KTSC domain-containing protein and a nanobody: changing the interface round by round

The target, KTSC domain-containing protein from Terrilactibacillus (possibly one domain of a longer chain): MVMNYTTFNRALSELTSFDTIGYDRKTMQLKVLFFDGSTKIFTEVAEKIIYEFLLTDDKENYYQTTLRQFPTL
The starting binder, a nanobody of 125 residues: QVQLVESGGGSVQAGGSLRLSCAASGSISSMQVVGWFRQAPGKEREGVAALIIPYGLTYYANSVKGRFTVSLDNAKNTVYLQMNSLKPEDTALYYCAAANGFIFNLLDEEEYDYWGQGTQVTVSA

Structure prediction before any mutation:
């Protein structure tokens, strides 16, 4: 099984702790790769939520207020 | 398999409007994303707009935000690009493209599976 990943432009995204995520639409799992080398896997993340994150002009706020609320492994 | 045909291109003065159409031979509503791309002479092709079909979400390049609008007419199996307040810099060959799977980079042409042949838009000063 291969999770697809993307990396954001740090200057444009204004993300402070990561720039790389992976998503698996079959399992609804979002993986976040933090700059300190740690990772988190959020579960029950519907595909629409991922698109909303991709589209927002304020990704740091969306991560802190929305993505962090999903259950973690 | 989907075949895409663009139409509605033409010549217009700066400040004018055009509406491009992207007609699909298969069901466009079964696609995940439809994107509009453009290529100006001597430049690389660039993403302009995208419509995420299941959710009705849209995304635009900064250069066209507020001026261009993408929409879907399911009954006509057609995606539109409404282009307002056109500038000479918008002169390009415009393509529609579609993807049937999830994609991260909505304006990255390499993410798209199906492509039209393009329609020319020319904006004179």
């Amino acid at each position: 099984m291969v999770m697809n990943y993307t990396t954001f432009n740090r200057a444009l995204s204004e993300l402070t702790s990561f720039d790389t995520i992976g998503y698996d639409r079959k399992t609804m799992q979002l993986k976040v790769l933090f700059f300190d080398g740690s990772t988190k896997i959020f579960t029950e993340v519907a595909e629409k939520i991922i698109y909303e994150f991709l589209l927002t002009d304020d990704k740091e706020n969306y991560y802190q207020t929305t993505l962090r609320q999903f259950p973690t492994l | 398999q989907v075949q895409l045909v663009e139409s509605g291109g033409g010549s217009v003065q700066a400040g004018g409007s055009l509406r491009l159409s992207c007609a699909a031979s298969g069901s466009i509503s079964s696609m995940q994303v439809v994107g509009w791309f453009r290529q100006a002479p001597g430049k690389e092709r660039e993403g302009v707009a995208a419509l995420i079909i299941p959710y009705g979400l849209t995304y635009y390049a900064n250069s066209v935000k507020g001026r261009f609008t993408v929409s879907l007419d399911n009954a006509k199996n057609t995606v539109y690009l409404q282009m307002n307040s056109l500038k000479p810099e918008d002169t390009a060959l415009y393509y529609c493209a579609a993807a049937n799977g999830f994609i991260f980079n909505l304006l990255d042409e390499e993410e798209y599976d199906y492509w039209g042949q393009g329609t020319q838009v020319t904006v004179s000063a």

Residues are numbered sequentially along each chain as shown, not by an antibody numbering scheme. No binding was measured here: the structures and the effects of every change are computed by a prediction model.

The modelled site on the target has two faces. One is helical, with Glu47, Lys48, Ile50, Tyr51, Glu52, Leu54 and Leu55. The other is made of strands, with Asn4, Tyr5, Thr6, Thr7, Ile21 and Tyr23, and Arg25 sits in a loop nearby. It is a mostly greasy and aromatic surface with charged residues among it.

The starting nanobody meets this site with three loops. In CDR1, Gln32 hydrogen-bonds to Glu47 and Tyr51. In CDR2, Ile52 and Tyr55 lie against Tyr51, while Leu57 and Tyr59 rest on Leu55. In CDR3, Phe102 and Phe104 reach into the target's nonpolar and aromatic residues. Each round below changes one or two binder residues in the current lead, the best design so far, which at first is the starting nanobody.

1. What does Y55V + F102M do to the two aromatic residues of CDR2 and CDR3? Tyr55 hydrogen-bonds to the target's Glu47 and packs against Glu47, Lys48 and Tyr51; Phe102 packs against Tyr23, Arg25, Glu47, Ile50 and Tyr51. The pair is predicted to bind far more weakly, and the current lead stays. The model gives no placement of Val55 or Met102 that can be trusted, so there are no new contacts to read. Both changes remove an aromatic ring, and valine cannot make tyrosine's side-chain hydrogen bond, which probably matters, but the round cannot divide the loss between them.

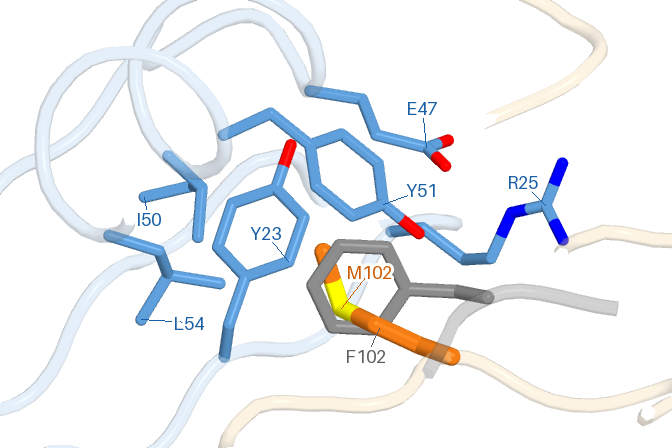
F102M in close-up, with the old side chain in gray, the new one in orange and the target's Tyr23, Arg25, Glu47, Ile50, Tyr51 and Leu54 in blue. Here and below, any dashes link polar atoms that lie close in one sampled model; the discussion ignores those that don't recur across predictions.

2. Does a negative charge in CDR3 matter, as in N100D? Asn100 has no steady contact with the target. The modelled interaction stays about as strong as before, so the change is not carried forward. Asp100 finds no steady partner either, which fits a side chain that sits outside the main contact area.

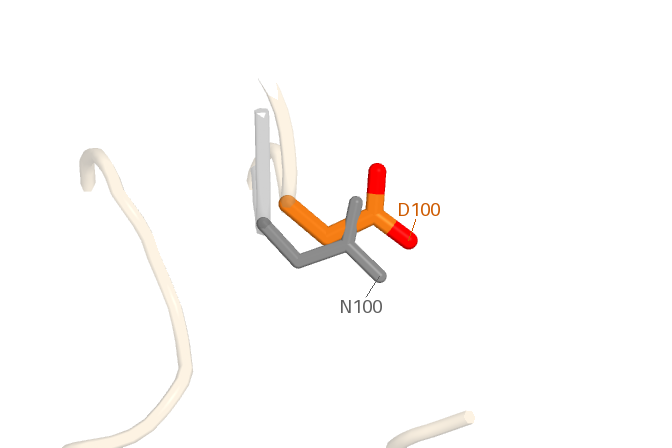
N100D in close-up, with no target residue close enough to be drawn.

3. What if a small CDR2 residue becomes a large aromatic one, as in T58Y? Thr58 only grazes Leu55 of the target. Predicted affinity is essentially unchanged, and the current lead stays. Tyr58 makes the same marginal contact with Leu55, so the added size appears to gain nothing at this edge of the site.

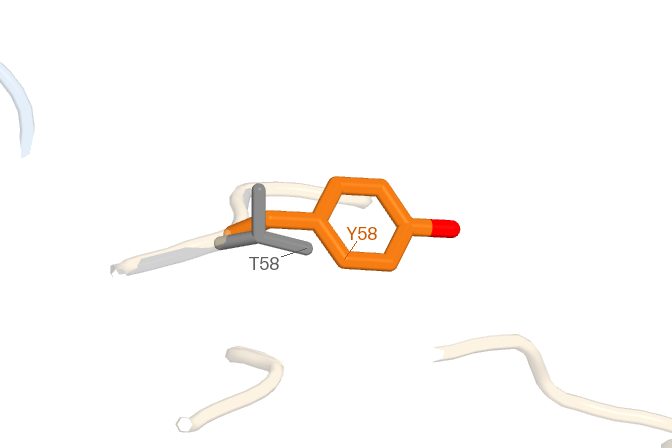
T58Y in close-up, with no target residue close enough to be drawn.

4. Can a flexible, nonpolar side chain stand in for the CDR2 tyrosine, as in Y55M? Tyr55 bonds to Glu47 and packs against Glu47, Lys48 and Tyr51. This single change is expected to reduce affinity severely, and it is dropped. Met55 has no reliable modelled position. Methionine has neither the ring nor the hydroxyl of tyrosine, and losing the polar link to Glu47 is a likely part of the cost.

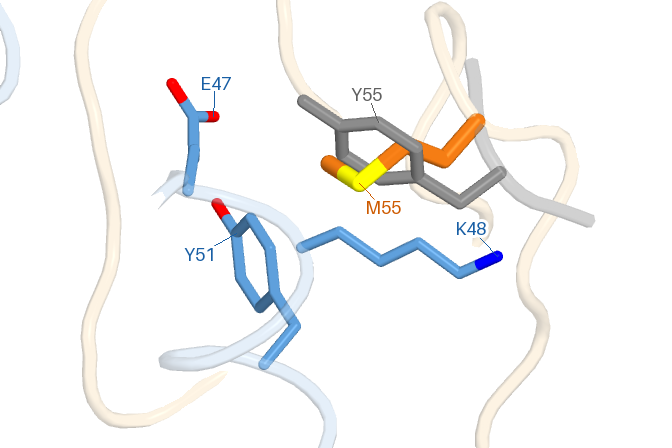
Y55M in close-up, with the target's Glu47, Lys48 and Tyr51.

5. How does the interface respond to T58S + F102Y, a trimmed side chain in CDR2 and a hydroxyl added in CDR3? Thr58 has only its slight touch on Leu55, whereas Phe102 covers Tyr23, Arg25, Glu47, Ile50 and Tyr51. The modelled interface deteriorates, plainly though not drastically, and the current lead stays. The new contacts are too uncertain to describe. One possible reason is that tyrosine's hydroxyl is poorly suited to a place where phenylalanine is wholly nonpolar, but T58S came along with it and may share the blame.

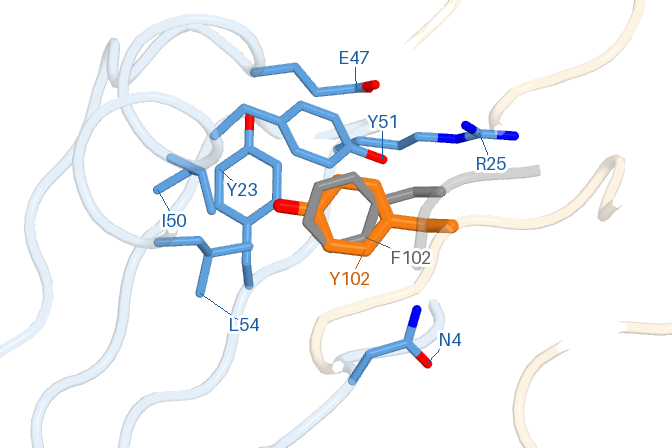
F102Y in close-up, with the target's Asn4, Tyr23, Arg25, Glu47, Ile50, Tyr51 and Leu54.

6. What about a compact nonpolar residue at the same CDR2 edge, T58V? Thr58 is still the residue with the faint contact to Leu55. The prediction barely moves, and the current lead is kept. Val58 touches Leu55 just as lightly, and although the binder's Gln32 gains a hydrogen bond to Arg25, this brings no visible benefit. Like T58Y, the result suggests that position 58 has little influence here.

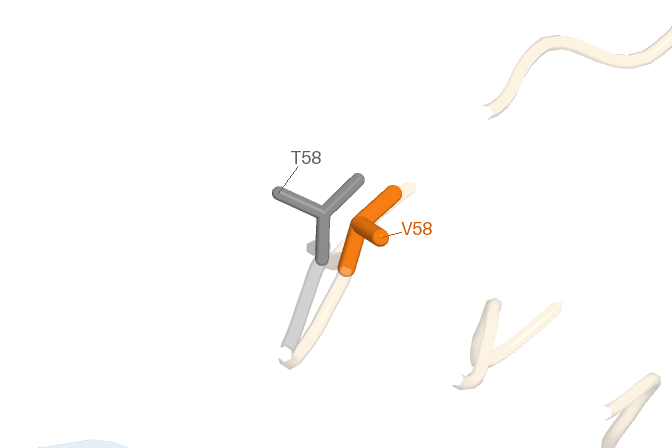
T58V in close-up, with no target residue close enough to be drawn.

7. What does a long, positively charged side chain do in CDR3, as in N105R? Asn105 makes only a slight contact with Thr6 on the target's strand face. The new design is predicted to bind more tightly, so Arg105 is carried forward into a new current lead. Its listed contact is still just a light touch on Thr6, so the contacts do not explain the gain.

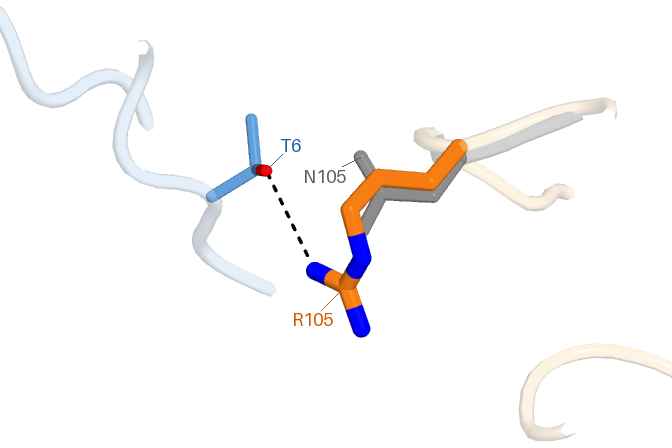
N105R in close-up, with the target's Thr6.

8. Does a polar side chain serve at position 55 when position 102 also changes, as in Y55Q + F102Y? Tyr55 has its hydrogen bond to Glu47 and its packing on Glu47, Lys48 and Tyr51; Phe102 has its broad contact with Tyr23, Arg25, Glu47, Ile50 and Tyr51. The modelled interaction becomes far weaker, and the lead with Arg105 stands. Neither new residue is placed with confidence. Glutamine is polar but has no aromatic ring, so polarity alone may not replace Tyr55, though F102Y could account for some of the loss.

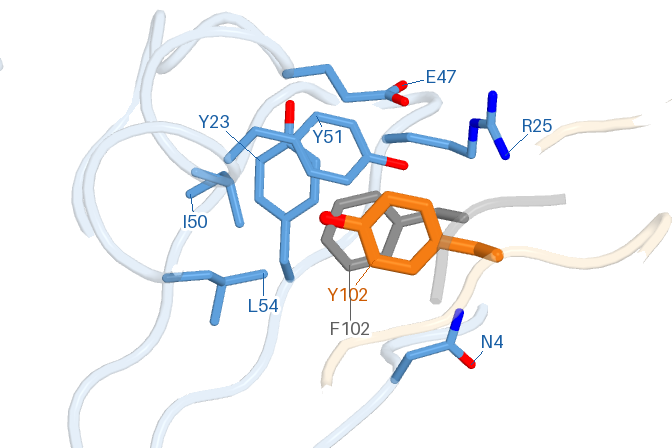
F102Y in close-up, here from the round that also changes Tyr55, with the target's Asn4, Tyr23, Arg25, Glu47, Ile50, Tyr51 and Leu54.

9. What follows from reshaping two nonpolar residues, I52V + I103M? In CDR2, Ile52 packs on Tyr51; in CDR3, Ile103 lightly touches Tyr51 and Leu54. The modelled interface improves, and both changes enter the current lead. Val52 still packs on Tyr51, and Met103 keeps the same light contacts, so nothing in the contact pattern accounts for the improvement. Nor can it yet be assigned to either change.

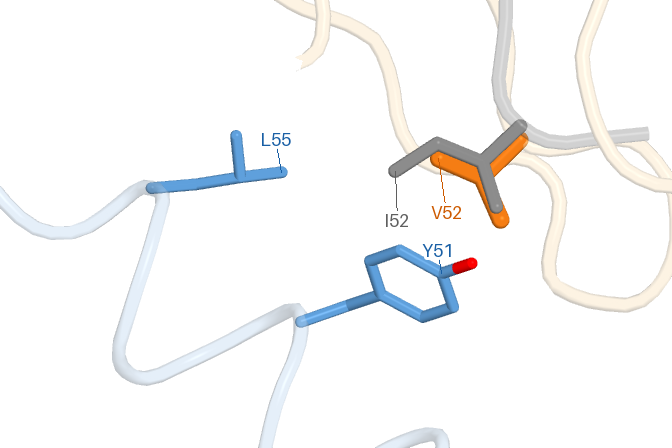
I52V in close-up, with the target's Tyr51 and Leu55.

10. What happens when CDR1 gains an aromatic ring and CDR3 a negative charge, Q32Y + N100D? Gln32 hydrogen-bonds to Glu47 and Tyr51, and Asn100 now brushes Arg25. The combination is predicted to bind much more weakly and is set aside. Yet Tyr32 keeps both hydrogen bonds and adds packing on Arg25, Glu47 and Tyr51, while Asp100 has no steady contact. Elsewhere, the backbone of Met103 gains a hydrogen bond to Tyr51, and Leu106 moves its packing from Leu55 to Tyr51. More contacts do not mean a better prediction here, and their list does not say why.

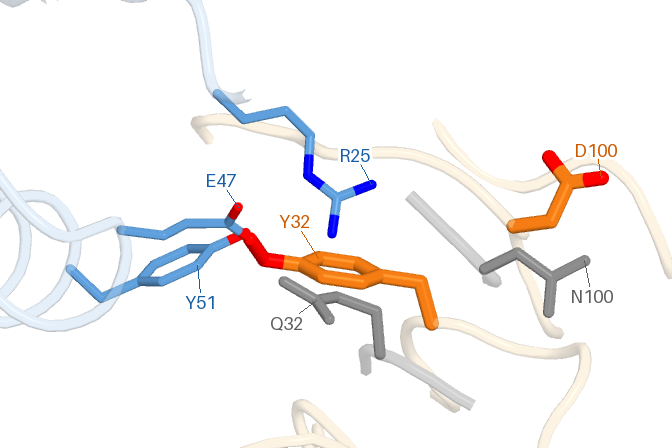
Q32Y and N100D in close-up, with the target's Arg25, Glu47 and Tyr51.

11. And Q32Y by itself? The residue replaced is again Gln32, with its hydrogen bonds to Glu47 and Tyr51. Affinity is again expected to fall sharply, and the current lead stays. Tyr32 has the same bonds and extra packing as in the previous round, and Leu106 again leaves Leu55 for Tyr51, but Phe102 loses its packing on Arg25. The larger ring may be disturbing its neighbours. Q32Y is enough to produce a large predicted loss without N100D.

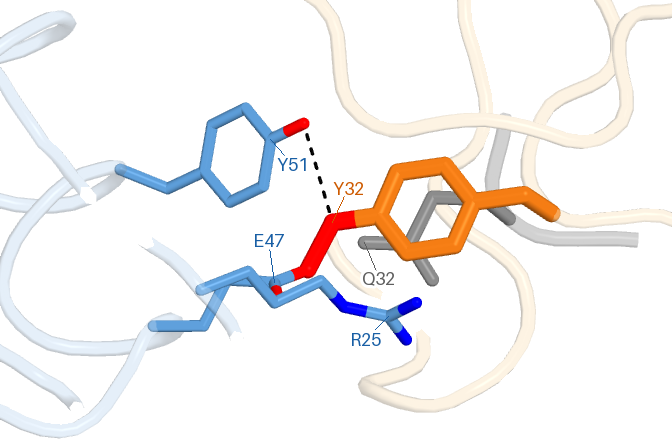
Q32Y in close-up, with the target's Arg25, Glu47 and Tyr51.

12. How does the site take more bulk, as in V52L + G101L? Val52 in CDR2 packs on Tyr51, and Gly101 in CDR3 just touches Arg25 and Tyr51. The modelled interaction weakens greatly, so neither change is kept. Leu52 still packs on Tyr51, Leu101 touches the same two residues as lightly as glycine did, and the backbone of Met103 even gains a hydrogen bond to Tyr51. The contacts leave the loss unexplained, and the two changes cannot be told apart.

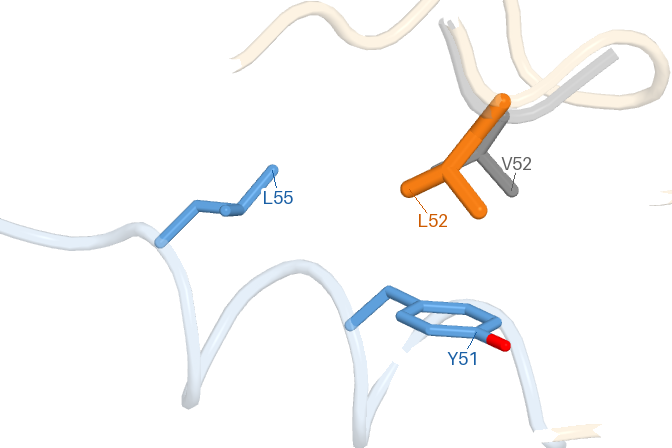
V52L in close-up, with the target's Tyr51 and Leu55.

13. What becomes of CDR3 with F102Y + L106M? Phe102 packs on Tyr23, Arg25, Glu47, Ile50 and Tyr51, and Leu106 packs on Leu55. The design is predicted to bind far more weakly, and the current lead remains. Tyr102 keeps most of that packing but loses Ile50, and Met106 packs on Tyr51 instead of Leu55. Tyr59 gains packing on Leu54 and a side-chain hydrogen bond to the backbone of Tyr51, while Leu57 loses Leu55. The lost nonpolar contacts with Ile50 and Leu55 may contribute, but the blame cannot be split.

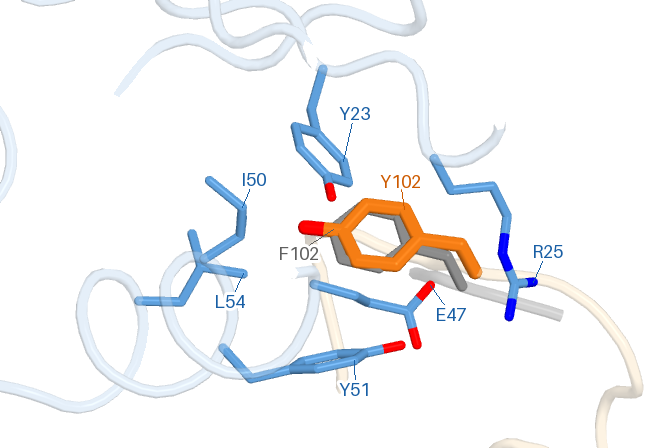
F102Y in close-up, from the round that also changes Leu106, with the target's Tyr23, Arg25, Glu47, Ile50, Tyr51 and Leu54.

14. Is methionine at position 103 worth having, or does M103I do as well? Met103 touches Tyr51 and Leu54 only lightly. With Val52 left in place, returning to isoleucine makes the modelled interface worse, and Met103 stays. Ile103 shows the same light contacts, so they offer no reason. The comparison does favor methionine over isoleucine in this lead, but leaves the separate effect of Val52 open.

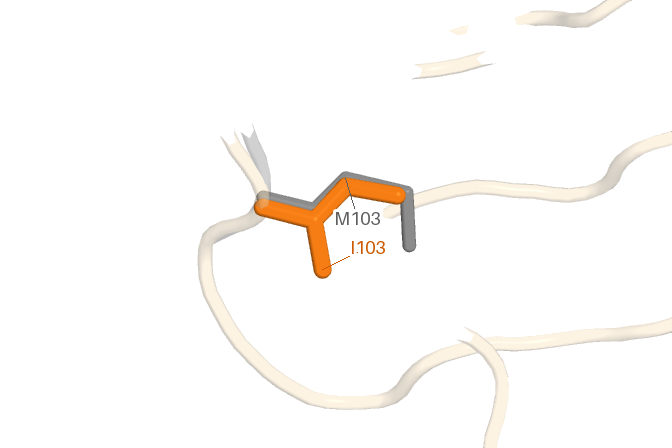
M103I in close-up, with no target residue close enough to be drawn.

15. What if a CDR3 side chain is removed altogether, as in L106G? Leu106 packs on Leu55 of the target helix. This is expected to reduce affinity by a wide margin, and the current lead is unchanged. No dependable contacts are modelled for Gly106. The simplest inference is that glycine, having no side chain, cannot supply leucine's nonpolar packing.

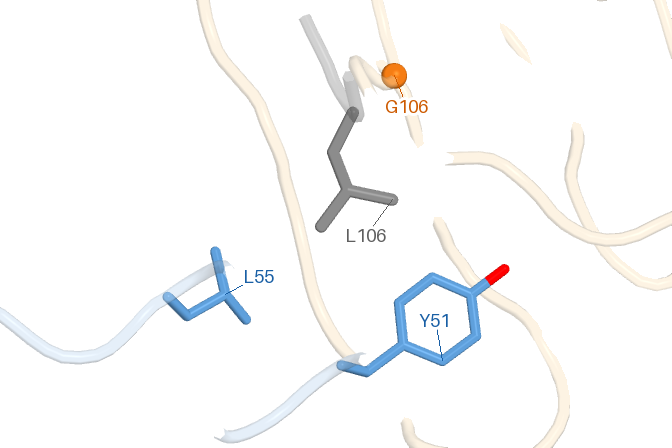
L106G in close-up, with the target's Tyr51 and Leu55.

16. Would a branched nonpolar residue suit position 55, as in Y55L? Tyr55 still bonds to Glu47 and packs on Glu47, Lys48 and Tyr51. The change is predicted to weaken binding heavily and goes no further. Leu55 of the binder keeps packing on Lys48 and Tyr51, but both contacts with Glu47 are gone. Gln32 also loses its hydrogen bond to Tyr51, and Leu106 shifts from the target's Leu55 to Tyr51. The missing polar contact with Glu47 is a plausible reason for the drop.

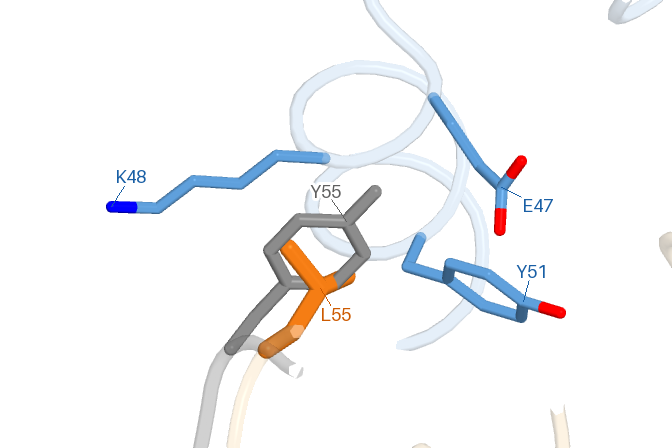
Y55L in close-up, with the target's Glu47, Lys48 and Tyr51.

17. What do a new acid in CDR1 and a smaller residue in CDR2 do together, M31D + Y59T? Met31 has no steady contact, and Tyr59 packs on Leu55. The modelled interaction gets stronger, and both changes join the current lead. Asp31 forms a salt bridge with Arg25, though its negative charge also lies close to that of Glu47, and Thr59 still packs on Leu55. Phe102 adds Leu54, Leu106 adds Tyr51, and the backbone of Met103 hydrogen-bonds to Tyr51, while Gln32 loses its bonds to Glu47 and Tyr51. The opposite charges of Asp31 and Arg25 offer a likely reason, but the share due to Y59T is unknown.

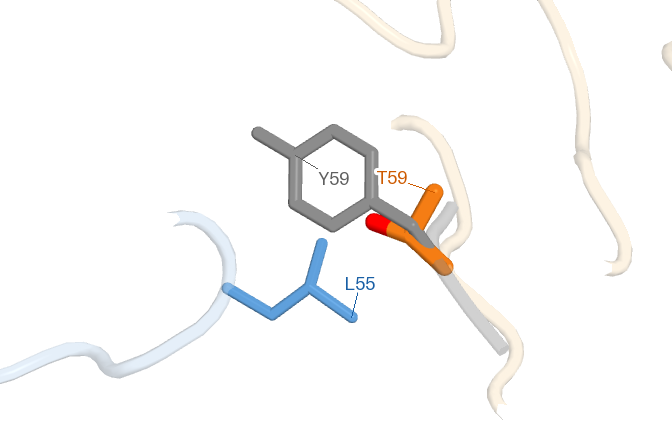
Y59T in close-up, with the target's Leu55.

18. Can a positive charge replace the central CDR3 ring, as in F102K? Phe102 now packs on Tyr23, Arg25, Glu47, Ile50, Tyr51 and Leu54. The modelled interface deteriorates badly, and the current lead stands. Lys102 has no trustworthy placement. A charged, nonaromatic chain is probably a poor match for this largely nonpolar and aromatic pocket, where Arg25 is also positive.

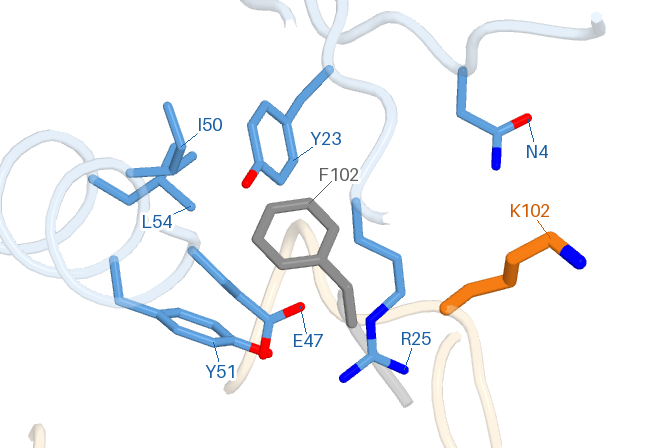
F102K in close-up, laid onto the earlier design's pose, with the target's Asn4, Tyr23, Arg25, Glu47, Ile50, Tyr51 and Leu54.

The best design overall is therefore the lead from round 17, which carries M31D, I52V, Y59T, I103M and N105R: QVQLVESGGGSVQAGGSLRLSCAASGSISSDQVVGWFRQAPGKEREGVAALVIPYGLTTYANSVKGRFTVSLDNAKNTVYLQMNSLKPEDTALYYCAAANGFMFRLLDEEEYDYWGQGTQVTVSA

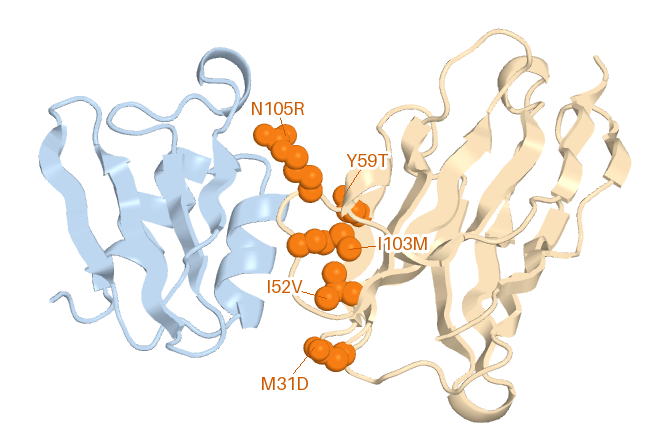
The whole final complex, with the target in pale blue, the binder in pale orange and the side chains that differ from the start as orange spheres.

It is predicted to bind far more tightly than the starting nanobody, and the model is confident in its interface. Arg105, whose benefit the contacts did not explain when it arrived, now hydrogen-bonds to the backbone of Thr7.

What, then, does this target want from a binder? The predictions favor an aromatic, nonpolar anchor at position 102, set among Tyr23, Arg25, Glu47, Ile50, Tyr51 and Leu54. Lysine there is strongly disfavored on its own. Tyrosine and methionine appear only in losing pairs, so their own costs remain uncertain. Phe104 spans Asn4, Tyr5, Thr6, Ile21, Tyr23 and Leu54 in the final model; it was never changed, so it is best kept but remains untested.

Position 55 favors tyrosine, which combines a ring with a hydrogen bond to Glu47. Methionine and leucine each bring a large predicted loss alone, and valine and glutamine fail in pairs. Position 106 needs a nonpolar side chain to meet Tyr51 and Leu55: glycine is a poor choice, while methionine was tried only alongside F102Y.

Around these anchors, the predictions favor arginine at 105 and methionine over isoleucine at 103. Valine at 52 and threonine at 59 belong to improved pairs, so their separate value is unproven. So is that of aspartate at 31, although its salt bridge with Arg25 makes sense; an acid placed here must also contend with nearby Glu47. Tyrosine at 32 is best avoided, even though it adds contacts. Added bulk at 52 and 101 together is also disfavored, while positions 58 and 100 give little return for the single changes tried.